# Tuning a minibinder against a DUF1330 protein, swap by swap

The target was a DUF1330 domain-containing protein.

Target sequence: MKGYWLILKAEVSDQEAQAKYNRLWRPIEERYEARINPTKVPPLLVEVRDAPHVIVVEFPSPEAAKACYEDSDYQEARRVALRAAPRELMILQGDLG

Starting minibinder: HLSKEEKEQLKRLREIGKLIIENFPELTRKQRERIINALEGHEDGIFGEEISKYIKKLEKLMN

Predicted complex (target, then binder):
């Protein structure tokens, strides 16, 4: 049983904010062993320009997914991500394999 | 005529679809509506037919 974030994200409108978020995310990703797009195939749902981008982040457990979201470093990074693009995040569980 | 990359992407879509269906009853109504609306935006994409099948399944799970 693994944890997942399902992120529905609008097109990035502030590339500098996106770059800053990417820098803030890197140590958080490592801390929680998060894997963006855990299959080796790029997410196809980011190619439709007028639709929200669908991003999946995989965590080792449902508890890790929740802990990462509640992490104060992530909450600071999240505020930067919201400047780059509106987004919604949902915490799911399962096993993509 | 799906390319190798497109076949891999379709496999990924099916995996994500199963994950969404499994979790759908545990989500709030707003979250469920948001997912359906996002998927509807992708019905015009390369895998629109498959996406439409997931939308129909998810609509049956709405209360």
């Amino acid at each position: 049983m693994k944890g997942y974030w399902l992120i529905l994200k609008a097109e990035v409108s502030d590339q500098e904010a996106q770059a800053k978020y990417n820098r803030l995310w890197r140590p958080i990703e490592e801390r929680y062993e998060a894997r963006i797009n855990p299959t080796k195939v790029p997410p196809l749902l980011v190619e439709v320009r007028d639709a929200p981008h669908v991003i999946v982040v995989e965590f080792p457990s449902p508890e890790a997914a929740k802990a990462c979201y509640e992490d104060s470093d992530y909450q600071e990074a999240r505020r930067v991500a919201l400047r780059a693009a509106p987004r919604e995040l949902m915490i799911l569980q399962g096993d993509l394999g | 005529h799906l390319s190798k990359e497109e076949k891999e992407q379709l496999k990924r879509l099916r995996e994500i679809g199963k994950l969404i269906i499994e979790n759908f009853p545990e989500l709030t109504r707003k979250q469920r509506e948001r997912i359906i609306n996002a998927l509807e935006g992708h019905e015009d994409g390369i895998f629109g037919e498959e996406i439409s099948k997931y939308i129909k399944k998810l609509e049956k799970l709405m209360n």

Every structure and binding outcome here came from prediction, and nothing was measured.

## Helix 1 and the target's C-terminal stretch

The first step, N23Y in the binder's helix 1, came out far behind the starting design in the prediction. N23 had rested against target L92 and hydrogen-bonded to the backbone of target Q93, whereas the tyrosine variant could not be placed reliably. A short amide suits an exposed backbone, and a bulky ring probably could not reproduce that geometry. The starting design remained the baseline, the best design so far.

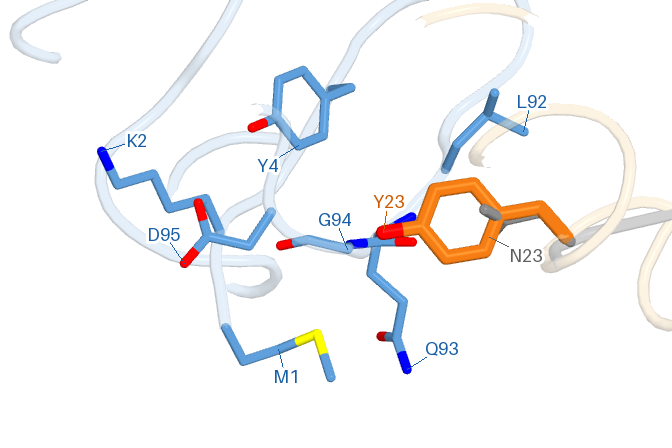
N23Y laid onto the baseline's pose near target L92 and Q93, with the old side chain gray, the new one orange and target residues blue. These views use one predicted model apiece and draw its polar contacts as dashes; some don't hold up in repeat predictions, and the text doesn't count them.

Step 2 combined E8P, R12D and E15L in helix 1 with I51H in helix 3, and came out behind. The binder shifted: P8 met target V41 and P42, D12 met target T39, and L15 met target L96, where the old side chains had made only glancing contacts. H51 had no steady partner, and binder R34 lost target M90. Proline may have strained the helix, but no swap could be singled out.

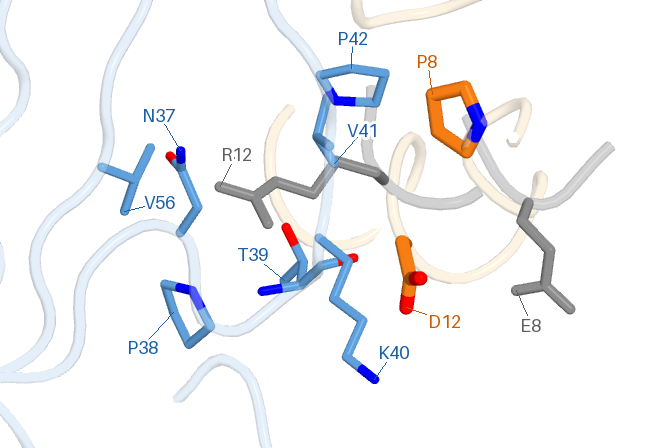
R12D and E8P beside target T39, V41 and P42.

With E15K alone, step 3 came out far ahead in the prediction and became the baseline. The glutamate had only grazed target L96. Lysine settled against it, and binder R12 gained contact with target P42. Lysine's longer hydrocarbon stem plausibly made a better partner for leucine while leaving its charged tip in water.

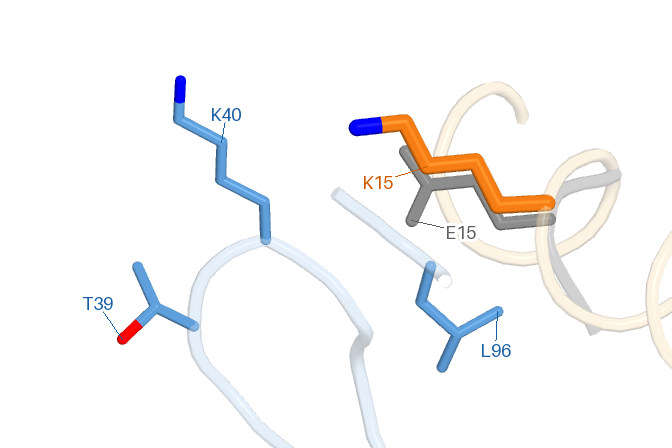
E15K with target T39, K40 and L96.

## Where helices 1 and 2 met the target's strands

Step 4 introduced K15H, L19Q and I20V in helix 1 and I35V in helix 2. It fell far behind, with no dependable binding pose. In the baseline, L19 lay against target Y4, L92 and L96, I20 against target L6, and I35 against target L6 and M90. A polar glutamine and shorter valines probably covered this greasy surface poorly, and the newly gained lysine was gone too.

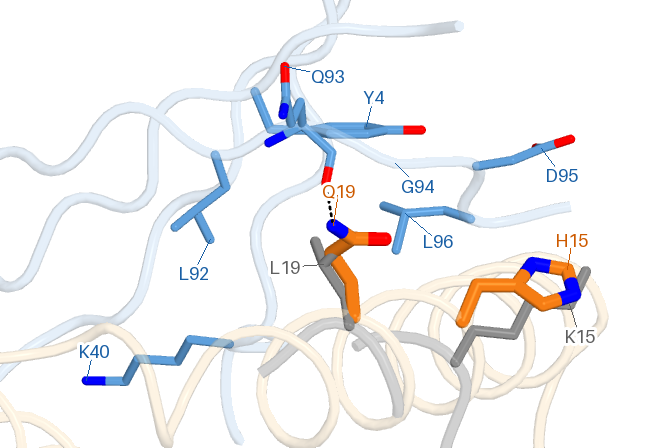
L19Q and K15H near target Y4, L92 and L96.

R12W, I16W, Q31G and D44W made up step 5, which the prediction put far behind. R12 had touched target V41 and P42, I16 target V56, and Q31 target M90, while the binder's loop residue D44 had no steady partner. No convincing complex emerged. Tryptophans may have crowded helix 1's contact face, and glycine may have loosened helix 2.

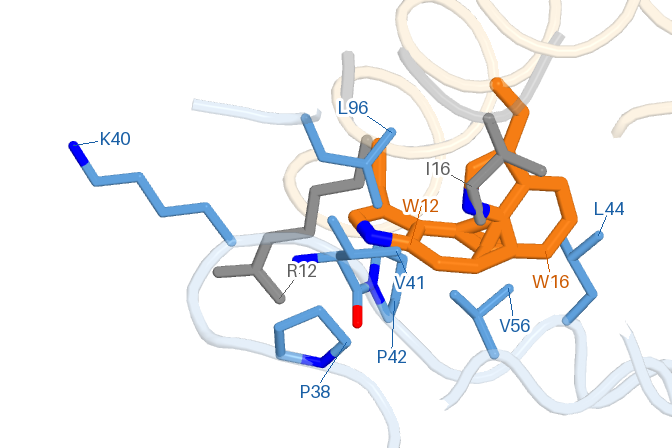
R12W and I16W overlaid on the baseline's pose, near target V41, P42 and V56.

## Helix 2 and the target loop around P52

Step 6 tried Q9I, I16V, R34W and H42Y, and came out far behind, its position on the target uncertain. Q9 and I16 had contacted target P42 and V56, respectively. In helix 2, R34 had formed a salt bridge with target E88, and H42 a hydrogen bond to the backbone of target P52. Tryptophan cannot supply that charge, and tyrosine holds its donor farther out than histidine, so either could have contributed.

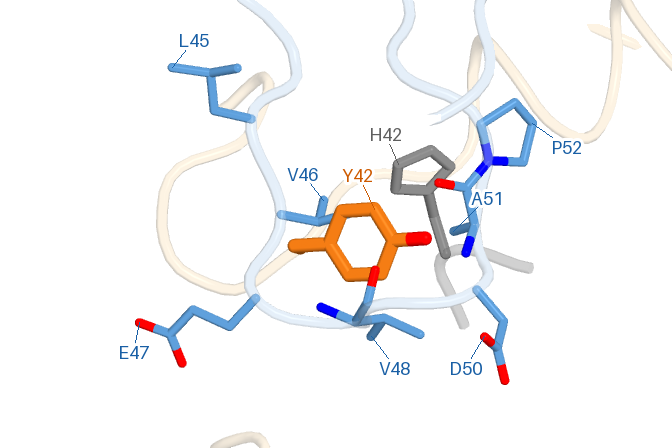
H42Y superimposed on the baseline's pose beside target V48, A51 and P52.

The prediction for step 7, with K15R, N23F, Q31D and A38N, put it far behind. The small A38 had nestled against target L8 and P52, where asparagine might have been too large and polar. Phenylalanine removed the amide that had bonded to target Q93, and aspartate put a charge where the binder had met target M90. With no trustworthy pose, these remained possibilities.

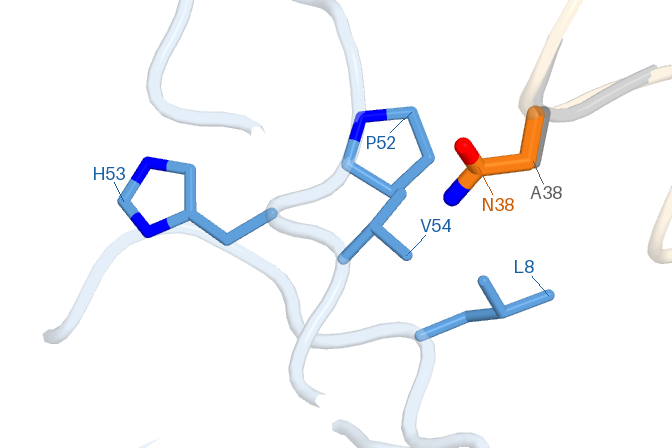
A38N laid onto the baseline's pose, with target L8, P52, H53 and V54.

Step 8 brought K15E, R32K, G41L and H42N, and finished far behind. L41 reached target A51, but N42 touched target V46 without histidine's bond to target P52. Position 32 stayed out of contact, and E15 again only skimmed target L96. Binder L27, R34 and A38 also lost target L92, M90 and L8, respectively. Undoing E15K probably explained part of the drop, given that swap's effect on its own.

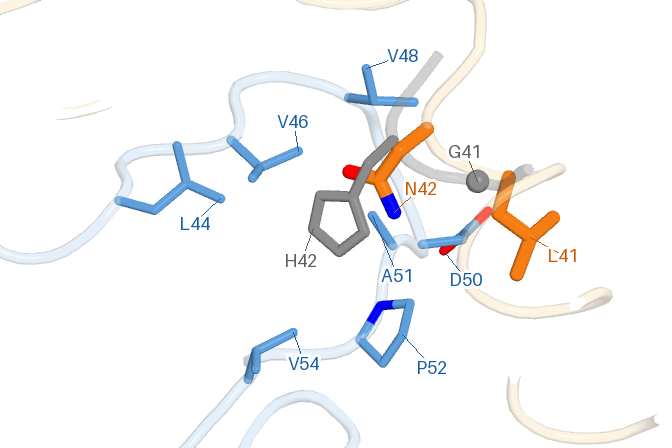
H42N and G41L near target V46, A51 and P52.

In step 9, I16Y, Q31F, I35M and H42I together came out far behind, and the binder found no reliable seat. Q31 and I35 had both leaned on target M90, and I16 on target V56. Aromatic rings and a flexible methionine may have matched those surfaces less well, while an isoleucine side chain could not replace H42's hydrogen bond to target P52.

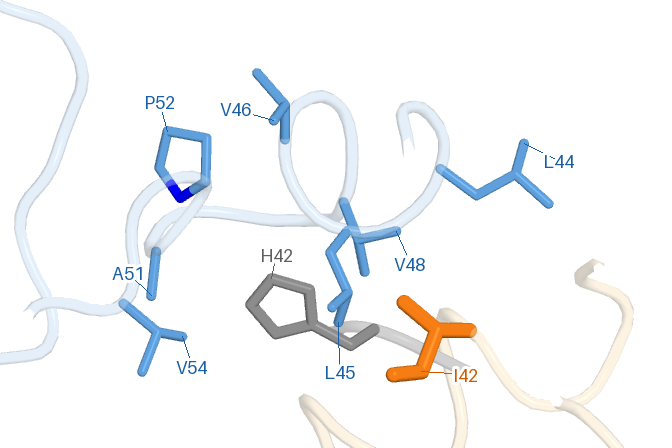
H42I among target L44, L45, V48 and P52.

## Along helix 1 and the loop after it

Step 10 carried I16V, L19D, N23I and L27F, and landed far behind in the prediction, with the binding mode unresolved. L19, N23 and the loop residue L27 had all gathered around target L92. Aspartate brought charge to a hydrophobic patch, and isoleucine removed the side-chain bond to target Q93. Both were plausible costs, though neither was tested alone.

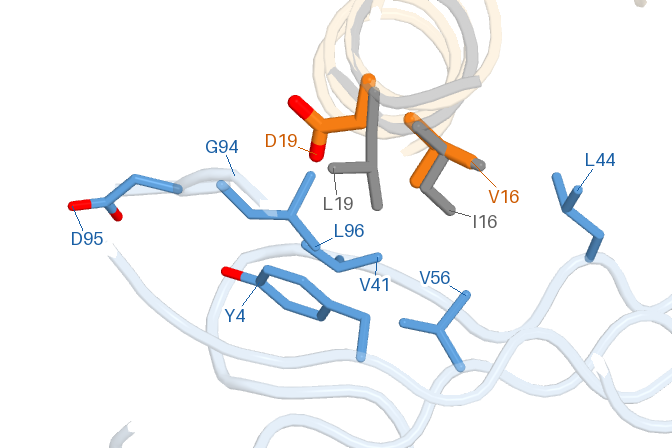
L19D and I16V overlaid on the baseline's pose, near target Y4, V56 and L96.

A single swap in helix 1, L13A, left step 11 behind the baseline. Leucine had only brushed target P42, whereas alanine sat against target L44. Binder I16, L19 and L39 picked up target L96, G94 and L45, while binder R12, I16 and L27 let go of target P42, V56 and L92. This mixture of gains and losses offered no clear explanation.

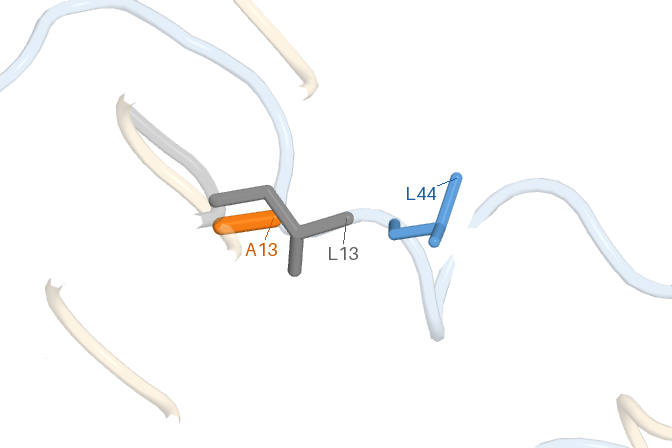
L13A next to target L44.

Step 12 combined Q9M, R12W, L27I and Q31F, and came out far behind. Q9 and R12 had met target P42, L27 target L92, and Q31 target M90, but the new side chains could not be located with confidence. R12W and Q31F had each appeared in an earlier losing variant, which suggested, without proving, that large rings fitted poorly there.

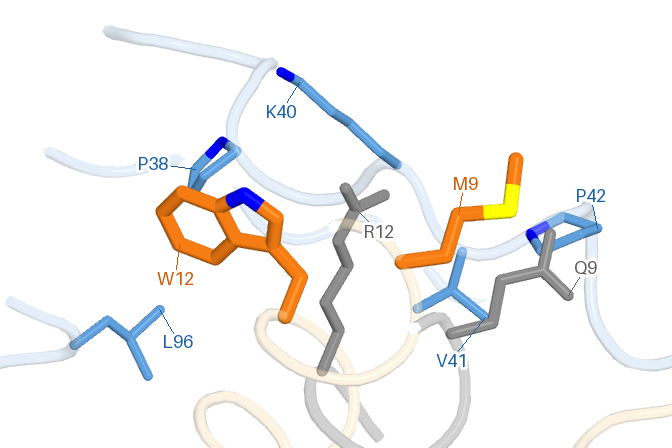
R12W and Q9M beside target K40, V41 and P42.

## The two ends of helix 2

R12E, K30R, R34K and H42R took step 13 ahead in the prediction, and all four were carried forward. R30 formed a salt bridge with target E88, where K30 had lacked a steady contact. K34 still touched E88, but gave up arginine's salt bridge and its contacts with target L8 and M90.

At the helix's other end, R42 kept the backbone bond to target P52, added one to target L44, and lay along target L44 and V48 instead of A51. Arginine's reach and multiple donors plausibly suited these backbone carbonyls. In helix 1, E12 met target T39 and K40 instead of V41 and P42, and I16 lost target V56. The gain could be credited only to the whole set.

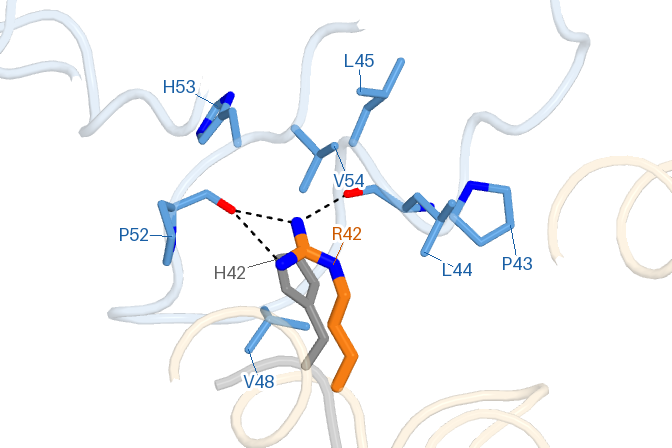
H42R with target L44, V48 and P52.

Step 14, G41P, came out far behind this new baseline. Glycine had lightly touched target V48 and A51, while proline held no steady contact. Its binder neighbour R42 lost the bond to target L44, and binder Q9 moved from target P43 to V41. Proline lacks the backbone NH that helices rely on, so it may have distorted the turn that positioned R42.

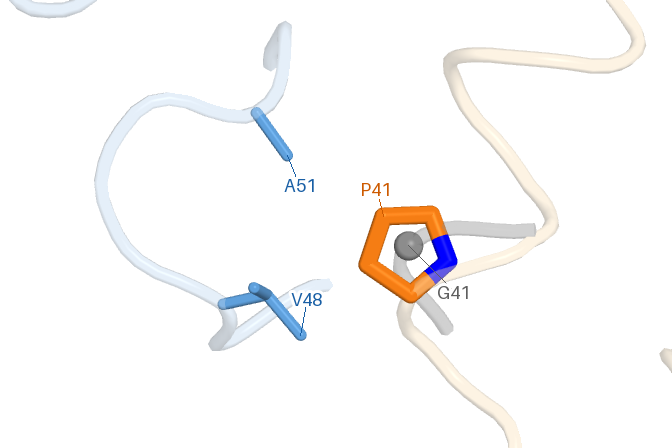
G41P near target V48 and A51.

## The start of helix 1

E5M, in step 15, came out about level in the prediction and was not kept. Neither glutamate nor methionine engaged the target steadily, so the added hydrophobic surface apparently had nothing to cover. Binder Q9 lost target P43 at no evident cost.

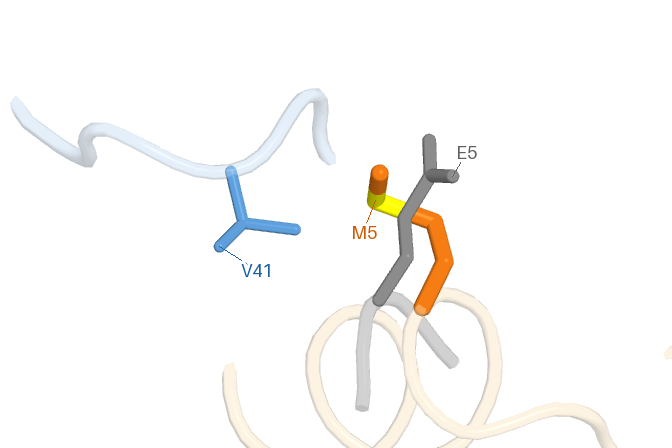
E5M with target V41.

Step 16 tried E8A and roughly tied with the baseline, which stayed in place. Position 8 had no lasting target contact before or after, consistent with a side chain facing solvent. Again, binder Q9 slipped off target P43 with little consequence.

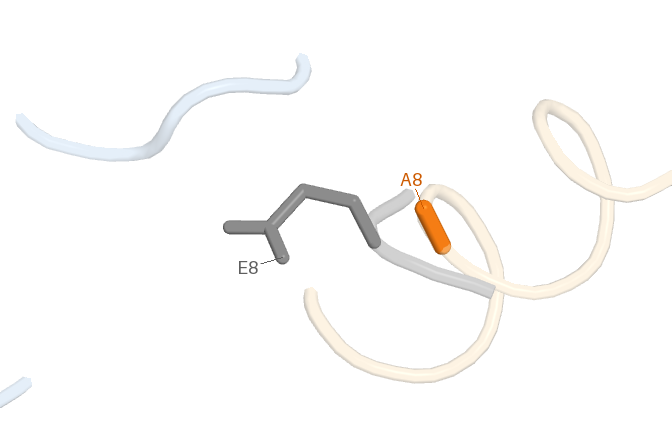
E8A, with no target residue close enough to be drawn.

## The interface as a whole

The best design was the one from step 13, far ahead of the start in the prediction and with a confidently modelled interface. It carried E15K together with R12E, K30R, R34K and H42R.

Final minibinder: HLSKEEKEQLKELRKIGKLIIENFPELTRRQREKIINALEGREDGIFGEEISKYIKKLEKLMN

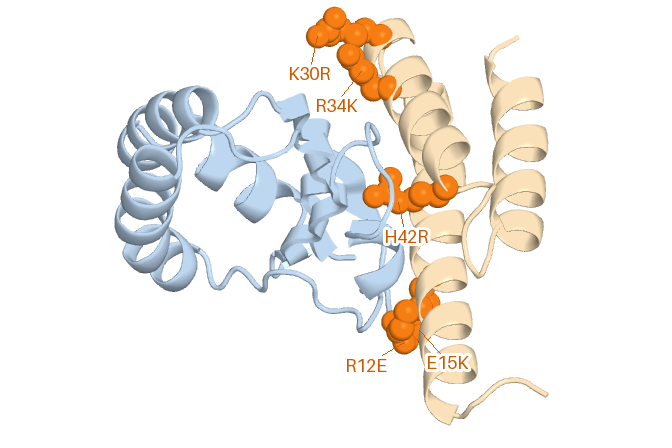
The final complex, with the target pale blue, the binder pale orange and side chains that differ from the start as orange spheres.

The predictions favored a binder that covered the target's hydrophobic surface with aliphatic side chains. Binder L19 and L27 flanked target L92, I20 and I35 covered target L6, I16 met target V41 and L44, and the small A38 fitted against target L8 and P52. Binder Q31 joined L27 and I35 on target M90. These positions were only changed in groups, so their individual needs remained inferences. Single swaps gave firmer evidence, favoring lysine over glutamate at binder position 15, beside target L96, and leucine over alanine at 13.

Around that core, the predictions favored well-placed polar groups: asparagine at binder position 23 for the backbone of target Q93 and, as a set, arginine at 42 for the backbone of target L44 and P52, arginine at 30 and lysine at 34 by target E88, and glutamate at 12 by target K40. They disfavored tyrosine at 23, proline at 41, and combinations that put large rings on the contact face or polar residues at 19. Swaps away from the target, E5M and E8A, left predicted binding about the same.